Designing a nanobody against a DUF3861 protein

The target is a DUF3861 domain-containing protein from Acidobacteriaceae, with this sequence: MYQYRITLEGLGALEGSTAVFETENHDDLFVVLGRMAGRLGLSEEETKSFGVGLKLFGEPILKHKDNALLQTMKPAFLEFMKTMKEQIIAQEKAAQEAEAAK

Its binding site is mostly helical, taking in F30 to M36, the loop residues on either side, and a later stretch from M81 to Q96. All the structures and binding effects here come from computation, and none has been measured.

We start from this nanobody: QVQLQESGGGLVQAGGSLRLSCAASGRTYSVAFIGWFRQAPGKEREFVATVSWRIDLTVYADFVKGRFTLSRDNAKNMVYLQMNSLKPEDTAVYYCGADTVRKLFGPRDDFDYWGQGTQVTVSS

Backbone model:
């Protein structure tokens, strides 16, 4: 279980606003971000936002089996994760095959 | 099919500096990270630093404490580890490694390809 400290710092109109909290995740989020990068049609900043958000969102859903609200999302979340992983792997496999064919 | 060749190791006095280089070749399009690990005699290989090949994301081990800086040059397929303020405890064989996308999740040290290593020796 990896531990993280998350800092949310307001910019522009929200300058001076800060929230800090700690969280745990079973995955190395830095590894997740690097493996997603360039493979989901997202910008660099969108990749960081999406990857961190995805893992933070998912952890409570997977952990709290008795929370009725979170469990309504679990089937869709698991299917989304599966589809996303398959697409990333399929794109990487196609790129390897295209390079080999040259 | 990624090949990695380290260079820049050697003998240096405590407090000195070295710059390690890692040349990547082959199918680098599938590389997610290139990073450095080290192994001292009788110890397990330990993480030093990695850099994402595609985005501005660099990760350092805690013991680095700003002494080492990792950078990349994608045009030359090179990764550099600038090591400053070296200590005798930094003495080890330094390995360059490449992590390719085989799975989205997994541990930081699950790299696919490794170089042969370069010796760094820091004398007191």
């Amino acid at each position: 279980m990896y531990q993280y400290r998350i800092t949310l710092e307001g910019l522009g109109a929200l300058e001076g606003s800060t929230a800090v909290f700690e969280t745990e995740n079973h995955d190395d989020l830095f590894v997740v971000l690097g493996r997603m990068a360039g493979r989901l049609g997202l910008s660099e900043e969108e990749t960081k936002s999406f990857g961190v958000g995805l893992k933070l969102f998912g952890e409570p859903i997977l952990k709290h089996k008795d929370n009725a609200l979170l469990q309504t999302m679990k089937p869709a979340f698991l299917e989304f994760m599966k589809t996303m992983k398959e697409q990333i792997i399929a794109q990487e496999k196609a790129a390897q095959e295209a390079e080999a064919a040259k | 099919q990624v090949q990695l060749q380290e260079s820049g190791g050697g003998l240096v006095q405590a407090g000195g500096s070295l710059r390690l280089s890692c040349a990547a070749s082959g199918r680098t399009y599938s590389v997610a990270f290139i990073g450095w690990f080290r192994q001292a005699p009788g110890k397990e290989r330990e993480f030093v630093a990695t850099v994402s090949w595609r985005i501005d994301l660099t990760v350092y081990a805690d013991f680095v404490k700003g002494r080492f800086t990792l950078s990349r040059d994608n045009a030359k397929n090179m990764v550099y580890l600038q090591m400053n303020s070296l200590k005798p405890e930094d003495t080890a064989v330094y390995y360059c490694g490449a992590d390719t996308v085989r799975k989205l999740f997994g541990p930081r040290d699950d790299f696919d390809y490794w170089g042969q290593g370069t010796q760094v020796t820091v004398s007191s």

Residues are numbered sequentially along each chain, without an antibody numbering scheme. Edits are always in the binder, and each variant is compared with the template, the best design so far.

1. S30->K + G106->H is predicted to bind more weakly. In CDR1, S30 only grazes target R39, E92 and Q96, while G106 in CDR3 lies near target D28, V31 and R35. The larger side chains may not fit, but the variant cannot be placed reliably.

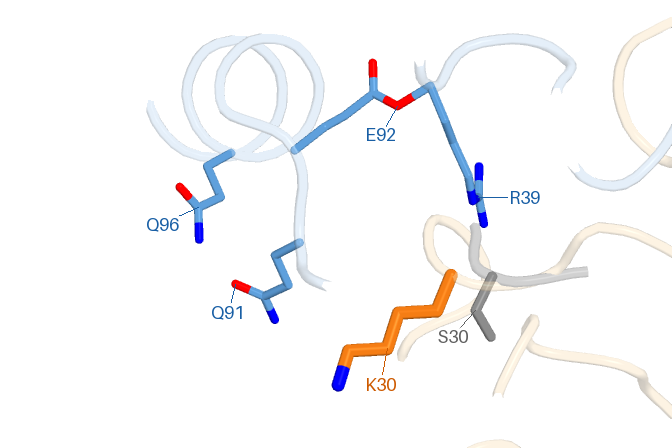
S30->K near target R39, E92 and Q96, with the old side chain gray, the new one orange and target residues blue. Throughout, dashed lines are the polar contacts of just the one model drawn; a bond that most other predictions lack is treated as absent in the text.

2. With F105->W + G106->D, predicted affinity is far lower. F105 in CDR3 nestles among target D27, V32, K55, M81 and K85, and its backbone hydrogen-bonds to target R35. The new pose is uncertain; tryptophan may be too bulky, or aspartate may repel target D28.

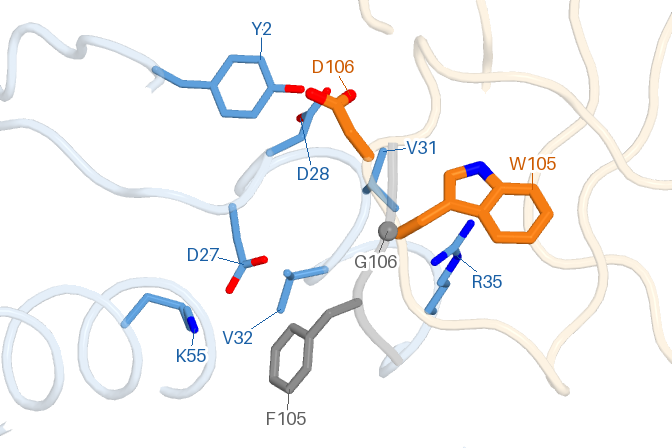
F105->W + G106->D laid onto the template's pose, near target D27, D28, V32, R35 and K55.

3. Y29->I is predicted to be tolerated, with no real gain. The CDR1 tyrosine rests against target A95, Q96 and E99, whereas isoleucine only brushes target R39. Binder S30 gains a backbone hydrogen bond to that arginine and binder V101 meets target R35, which may offset the loss.

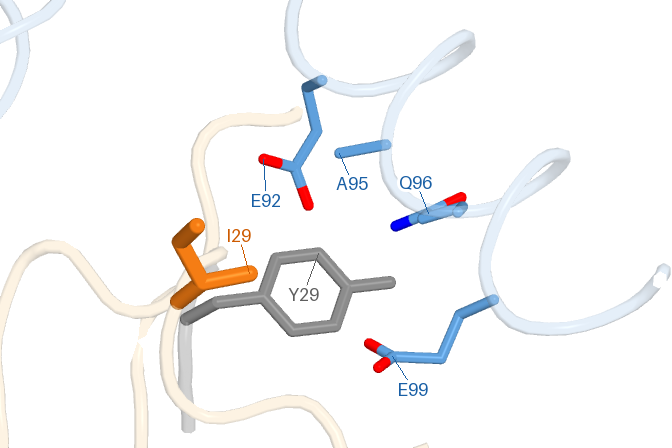
Y29->I beside target E92, A95, Q96 and E99.

4. D99->W + G106->N is far less likely to bind, by the model. Tryptophan removes the salt bridge from CDR3's D99 to target R35, a plausible cause. But the glycine is replaced too, and there is no trustworthy pose to separate the effects.

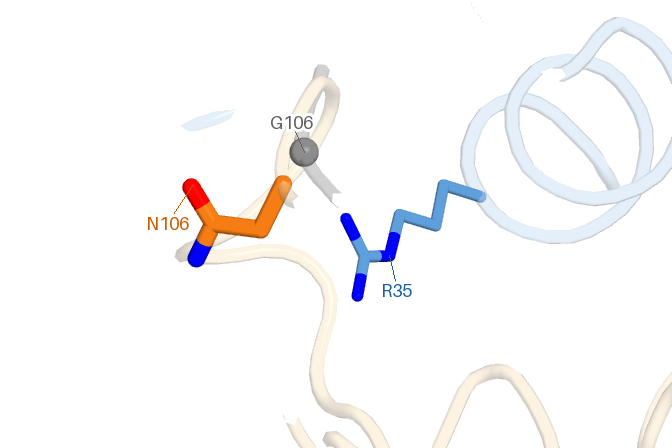
G106->N beside target R35.

5. D56->S + L57->Y is predicted to impair binding. In CDR2, D56 hydrogen-bonds through its backbone to target E44, and L57 leans on target F30. Serine could in principle keep that bond, and tyrosine might crowd the phenylalanine, but the variant's placement is too doubtful to tell.

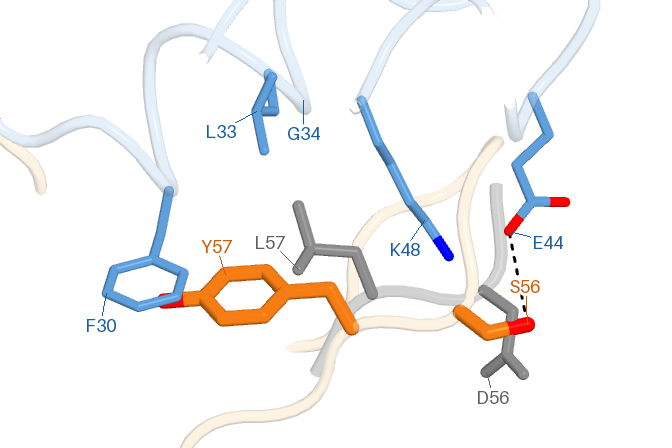
D56->S + L57->Y near target F30, L33, E44 and K48.

6. Predicted affinity falls with Y29->S + R108->G. The pair removes the ring lying against target A95, Q96 and E99, along with the salt bridge from CDR3's R108 to target D28. No dependable pose emerges. Since isoleucine is accepted at 29, the lost arginine is a reasonable suspect, though unproven.

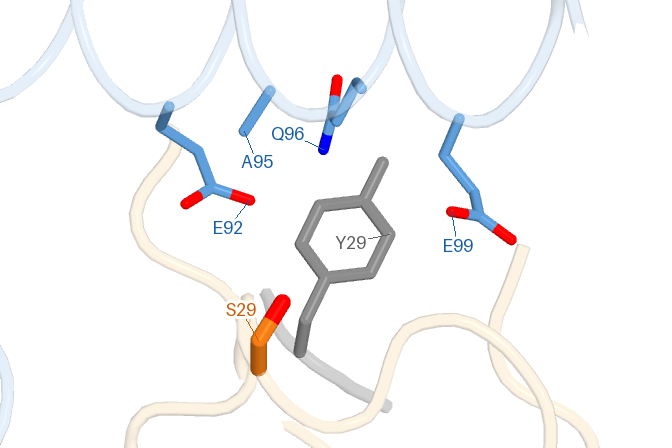
Y29->S beside target E92, A95, Q96 and E99.

7. V101->L leaves predicted binding about the same. This CDR3 valine touches target R39. The longer leucine also reaches target R35, I88 and E92, and binder S30 gains a hydrogen bond to that glutamate. A wider contact need not be a better one, and we keep valine.

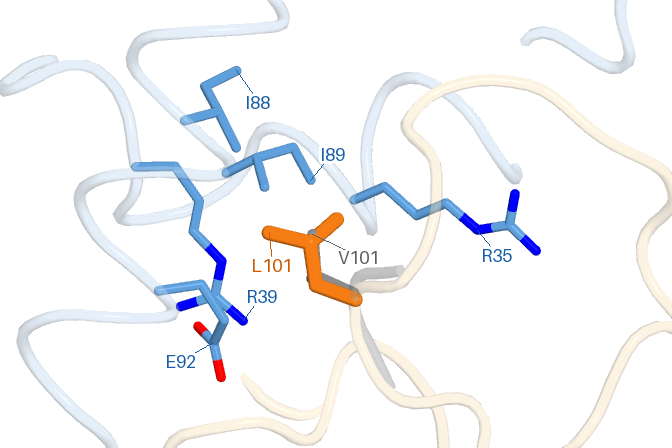
V101->L among target R35, R39, I88 and E92.

8. Y29->F makes little difference to predicted affinity. Phenylalanine lies against the same target residues as tyrosine, A95, Q96 and E99, which suggests that the hydroxyl contributes little.

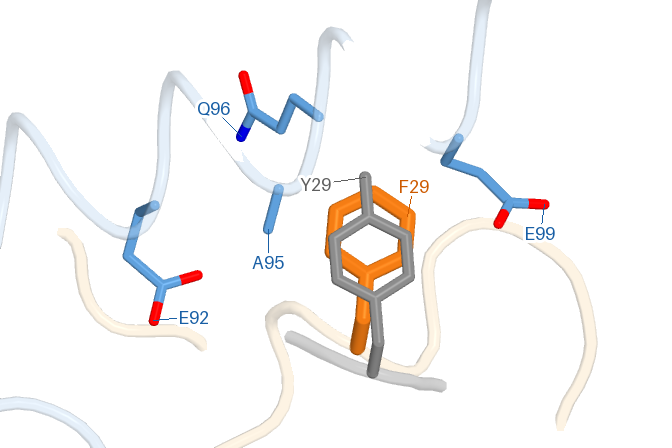
Y29->F beside target A95, Q96 and E99.

9. L104->D + F105->Y is predicted to be severely damaging. L104 in CDR3 sits against target M36, I88, R35 and K85, beside the hollow holding binder F105. The variant has no reliable pose, but burying a charge and a hydroxyl among these largely nonpolar surfaces is probably costly.

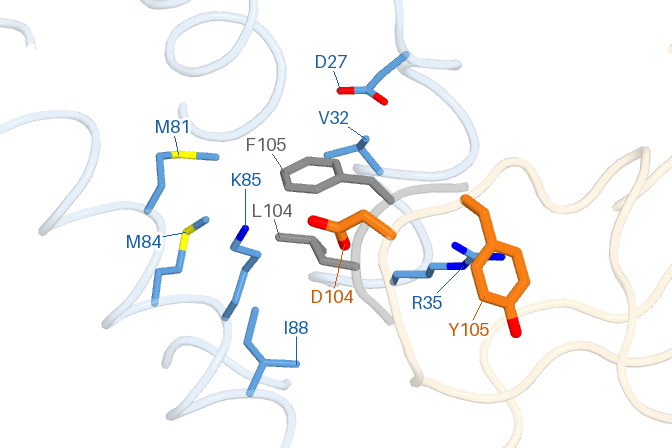
L104->D + F105->Y laid onto the template's pose, near target V32, R35, M81, K85 and I88.

10. Y29->F + V101->F is less likely to bind, by the model. Because Y29->F alone is neutral, suspicion falls on position 101, next to target R39. The new contacts are uncertain, but a space that accepts valine or leucine may be too tight for a ring.

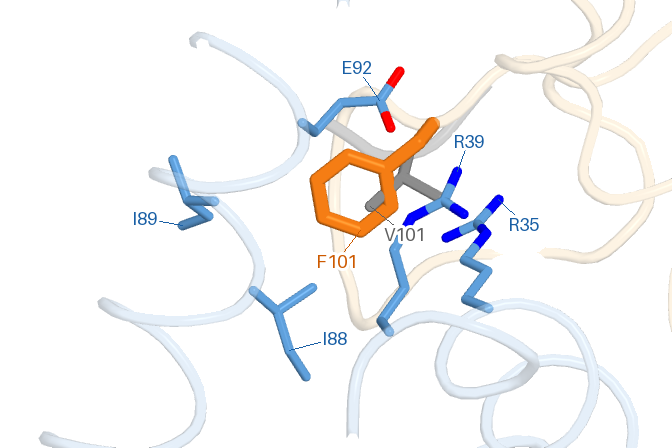
V101->F among target R35, R39, I88 and E92.

11. A32->G + F33->N is predicted to bind more tightly. In CDR1, glycine gives up most of alanine's contact with target R35. Asparagine stays against target V31 and G34, as phenylalanine did, and adds a hydrogen bond to that valine's backbone. Binder S30 and R54 also gain hydrogen bonds, to target E92 and the G38 backbone respectively, while binder L104 loses target K85. Smaller residues may let the loop seat better. This pair goes into the template.

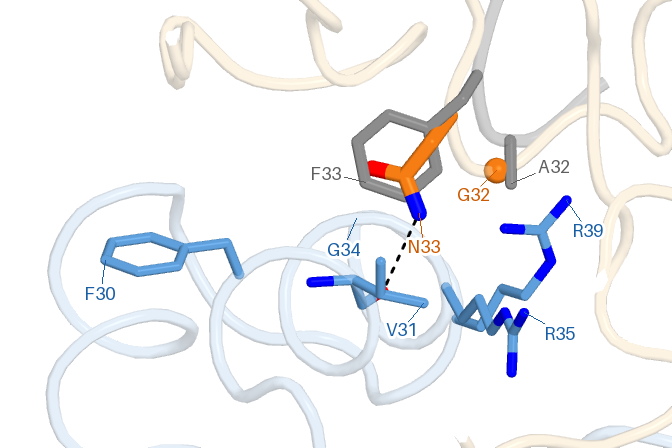
A32->G + F33->N facing target V31, G34 and R35.

12. Reverting with N33->F is predicted to weaken binding greatly. Phenylalanine cannot make asparagine's hydrogen bond to the backbone of target V31, and the complex is no longer placed with confidence. So asparagine matters, at least alongside binder G32, probably through its polarity and smaller size.

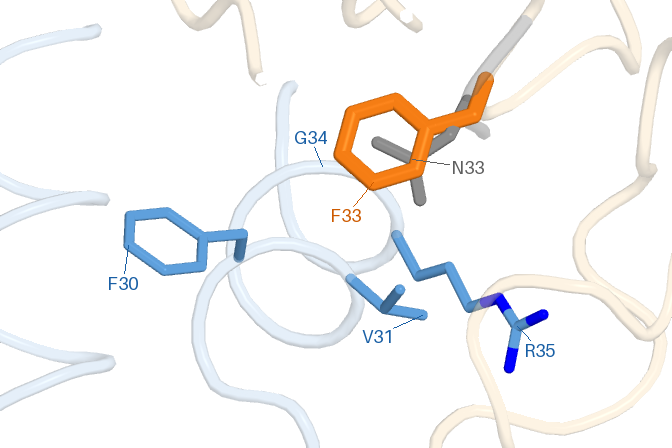
N33->F beside target F30, V31 and G34.

13. For R54->Q + R108->I, predicted affinity is lower. R54 in CDR2 lies against target A37 and R39 and hydrogen-bonds to the G38 backbone. Glutamine would remove its repulsion with target R39, but isoleucine forfeits binder R108's salt bridge to target D28. The pose is unresolved, and either edit could be responsible.

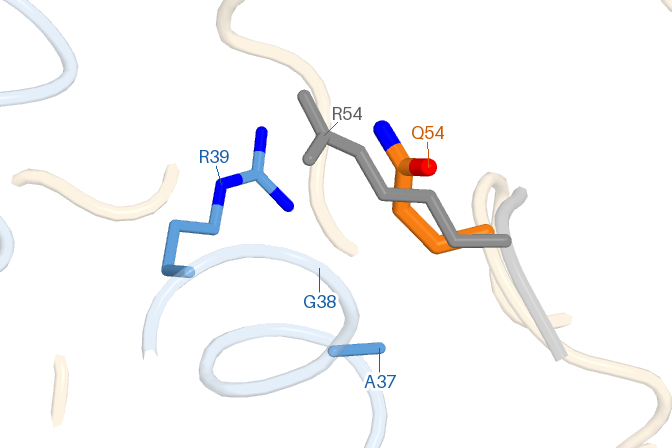
R54->Q near target A37, G38 and R39.

14. P107->G is predicted to improve binding. The CDR3 proline touches target Y2, whereas glycine makes a backbone hydrogen bond to target R35. Some contacts disappear: binder L57 leaves target F30, and binder R108 and D110 lose backbone hydrogen bonds to target Y2 and R35, respectively. Greater flexibility may let the loop settle more comfortably, and the edit joins the template.

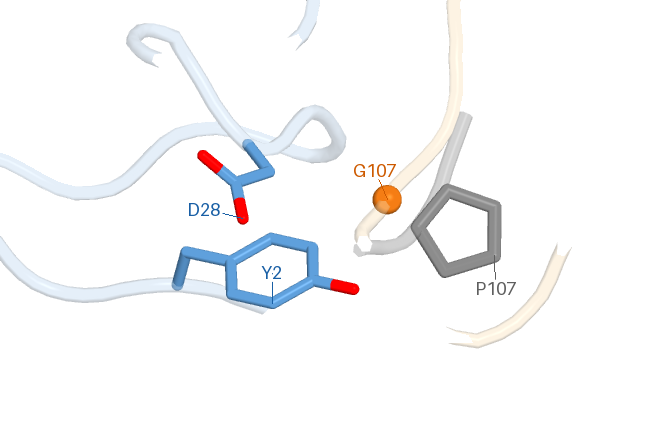
P107->G near target Y2 and D28.

15. F105->Y + D110->Y is predicted to bind far more weakly. Tyrosine at 105 keeps the backbone hydrogen bond to target R35 but loses the ring's contacts with target D27, V32, K55, M81 and K85. At 110, also in CDR3, a salt bridge to target R35 dwindles to a glancing touch. Binder L104 shifts from target M36 toward K55 and M84. Both edits remove contacts, so both may contribute.

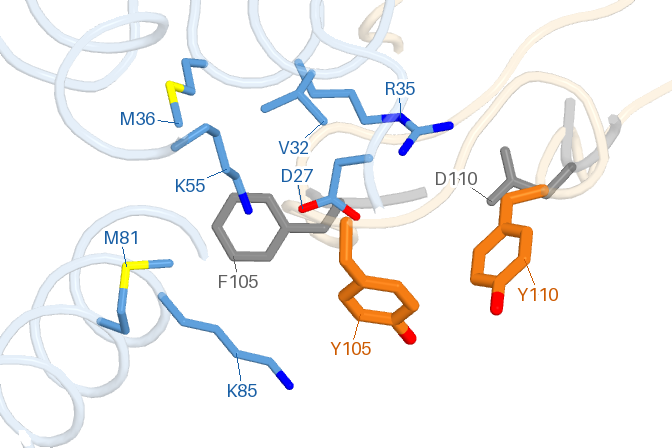
F105->Y + D110->Y near target D27, V32, R35, K55 and M81.

16. S52->A + T100->N is predicted to be advantageous. Both positions are marginal before and after, CDR2's 52 near target G34 and CDR3's 100 near target R35. Elsewhere, binder L57 regains target F30, and binder R102 meets target E92 as V101 leaves it. Binder K103 and G107 lose their backbone hydrogen bonds to target R35. These contacts do not clearly explain the gain, which may reflect loop shape. Both edits are kept.

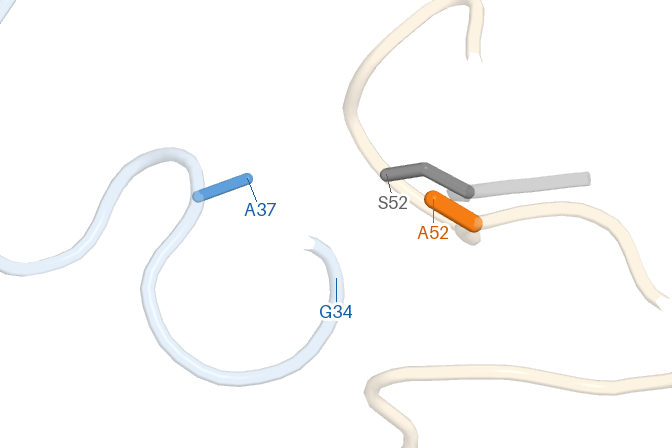
S52->A beside target G34 and A37.

The best design overall carries A32->G + F33->N + S52->A + T100->N + P107->G. It is predicted to bind far more tightly than the starting nanobody, with moderate confidence in its modelled interface.

Its sequence is: QVQLQESGGGLVQAGGSLRLSCAASGRTYSVGNIGWFRQAPGKEREFVATVAWRIDLTVYADFVKGRFTLSRDNAKNMVYLQMNSLKPEDTAVYYCGADNVRKLFGGRDDFDYWGQGTQVTVSS

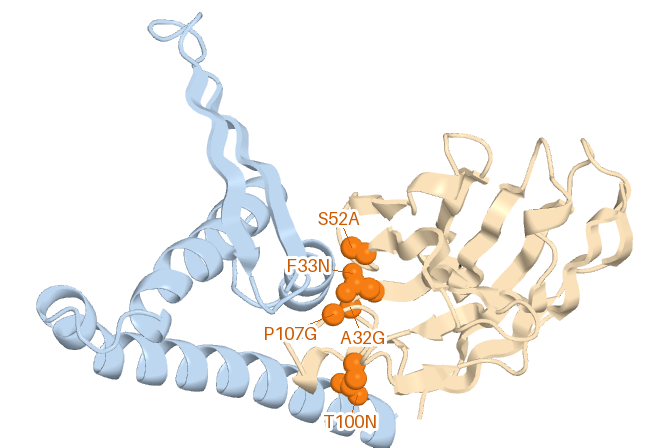
The final complex, with the target pale blue, the binder pale orange and the side chains that differ from the start as orange spheres.

What does this target want? The predictions favor a CDR3 that fits nonpolar side chains between its helices: L104 against target M36 and I88, and F105 against target V32 and M81. Around these, they favor complementary charges, with binder D99 and D110 pairing with target R35, and binder R108 with target D28. Support for these positions comes from modelled contacts and paired edits, so their individual importance remains an inference.

The clearest single preferences are asparagine at binder 33, bonding to the backbone of target V31, and glycine over proline at binder 107. CDR2 supplies further contact through R54 near target G38 and L57 on target F30. Binder 29 accepts tyrosine, phenylalanine or isoleucine, and 101 accepts valine or leucine.

The predictions argue against an aromatic ring at binder 101, or at 33 next to G32. They also discourage charge at 104, a larger or more polar ring at 105, replacing G106, and removing the salt bridges to target R35 and D28.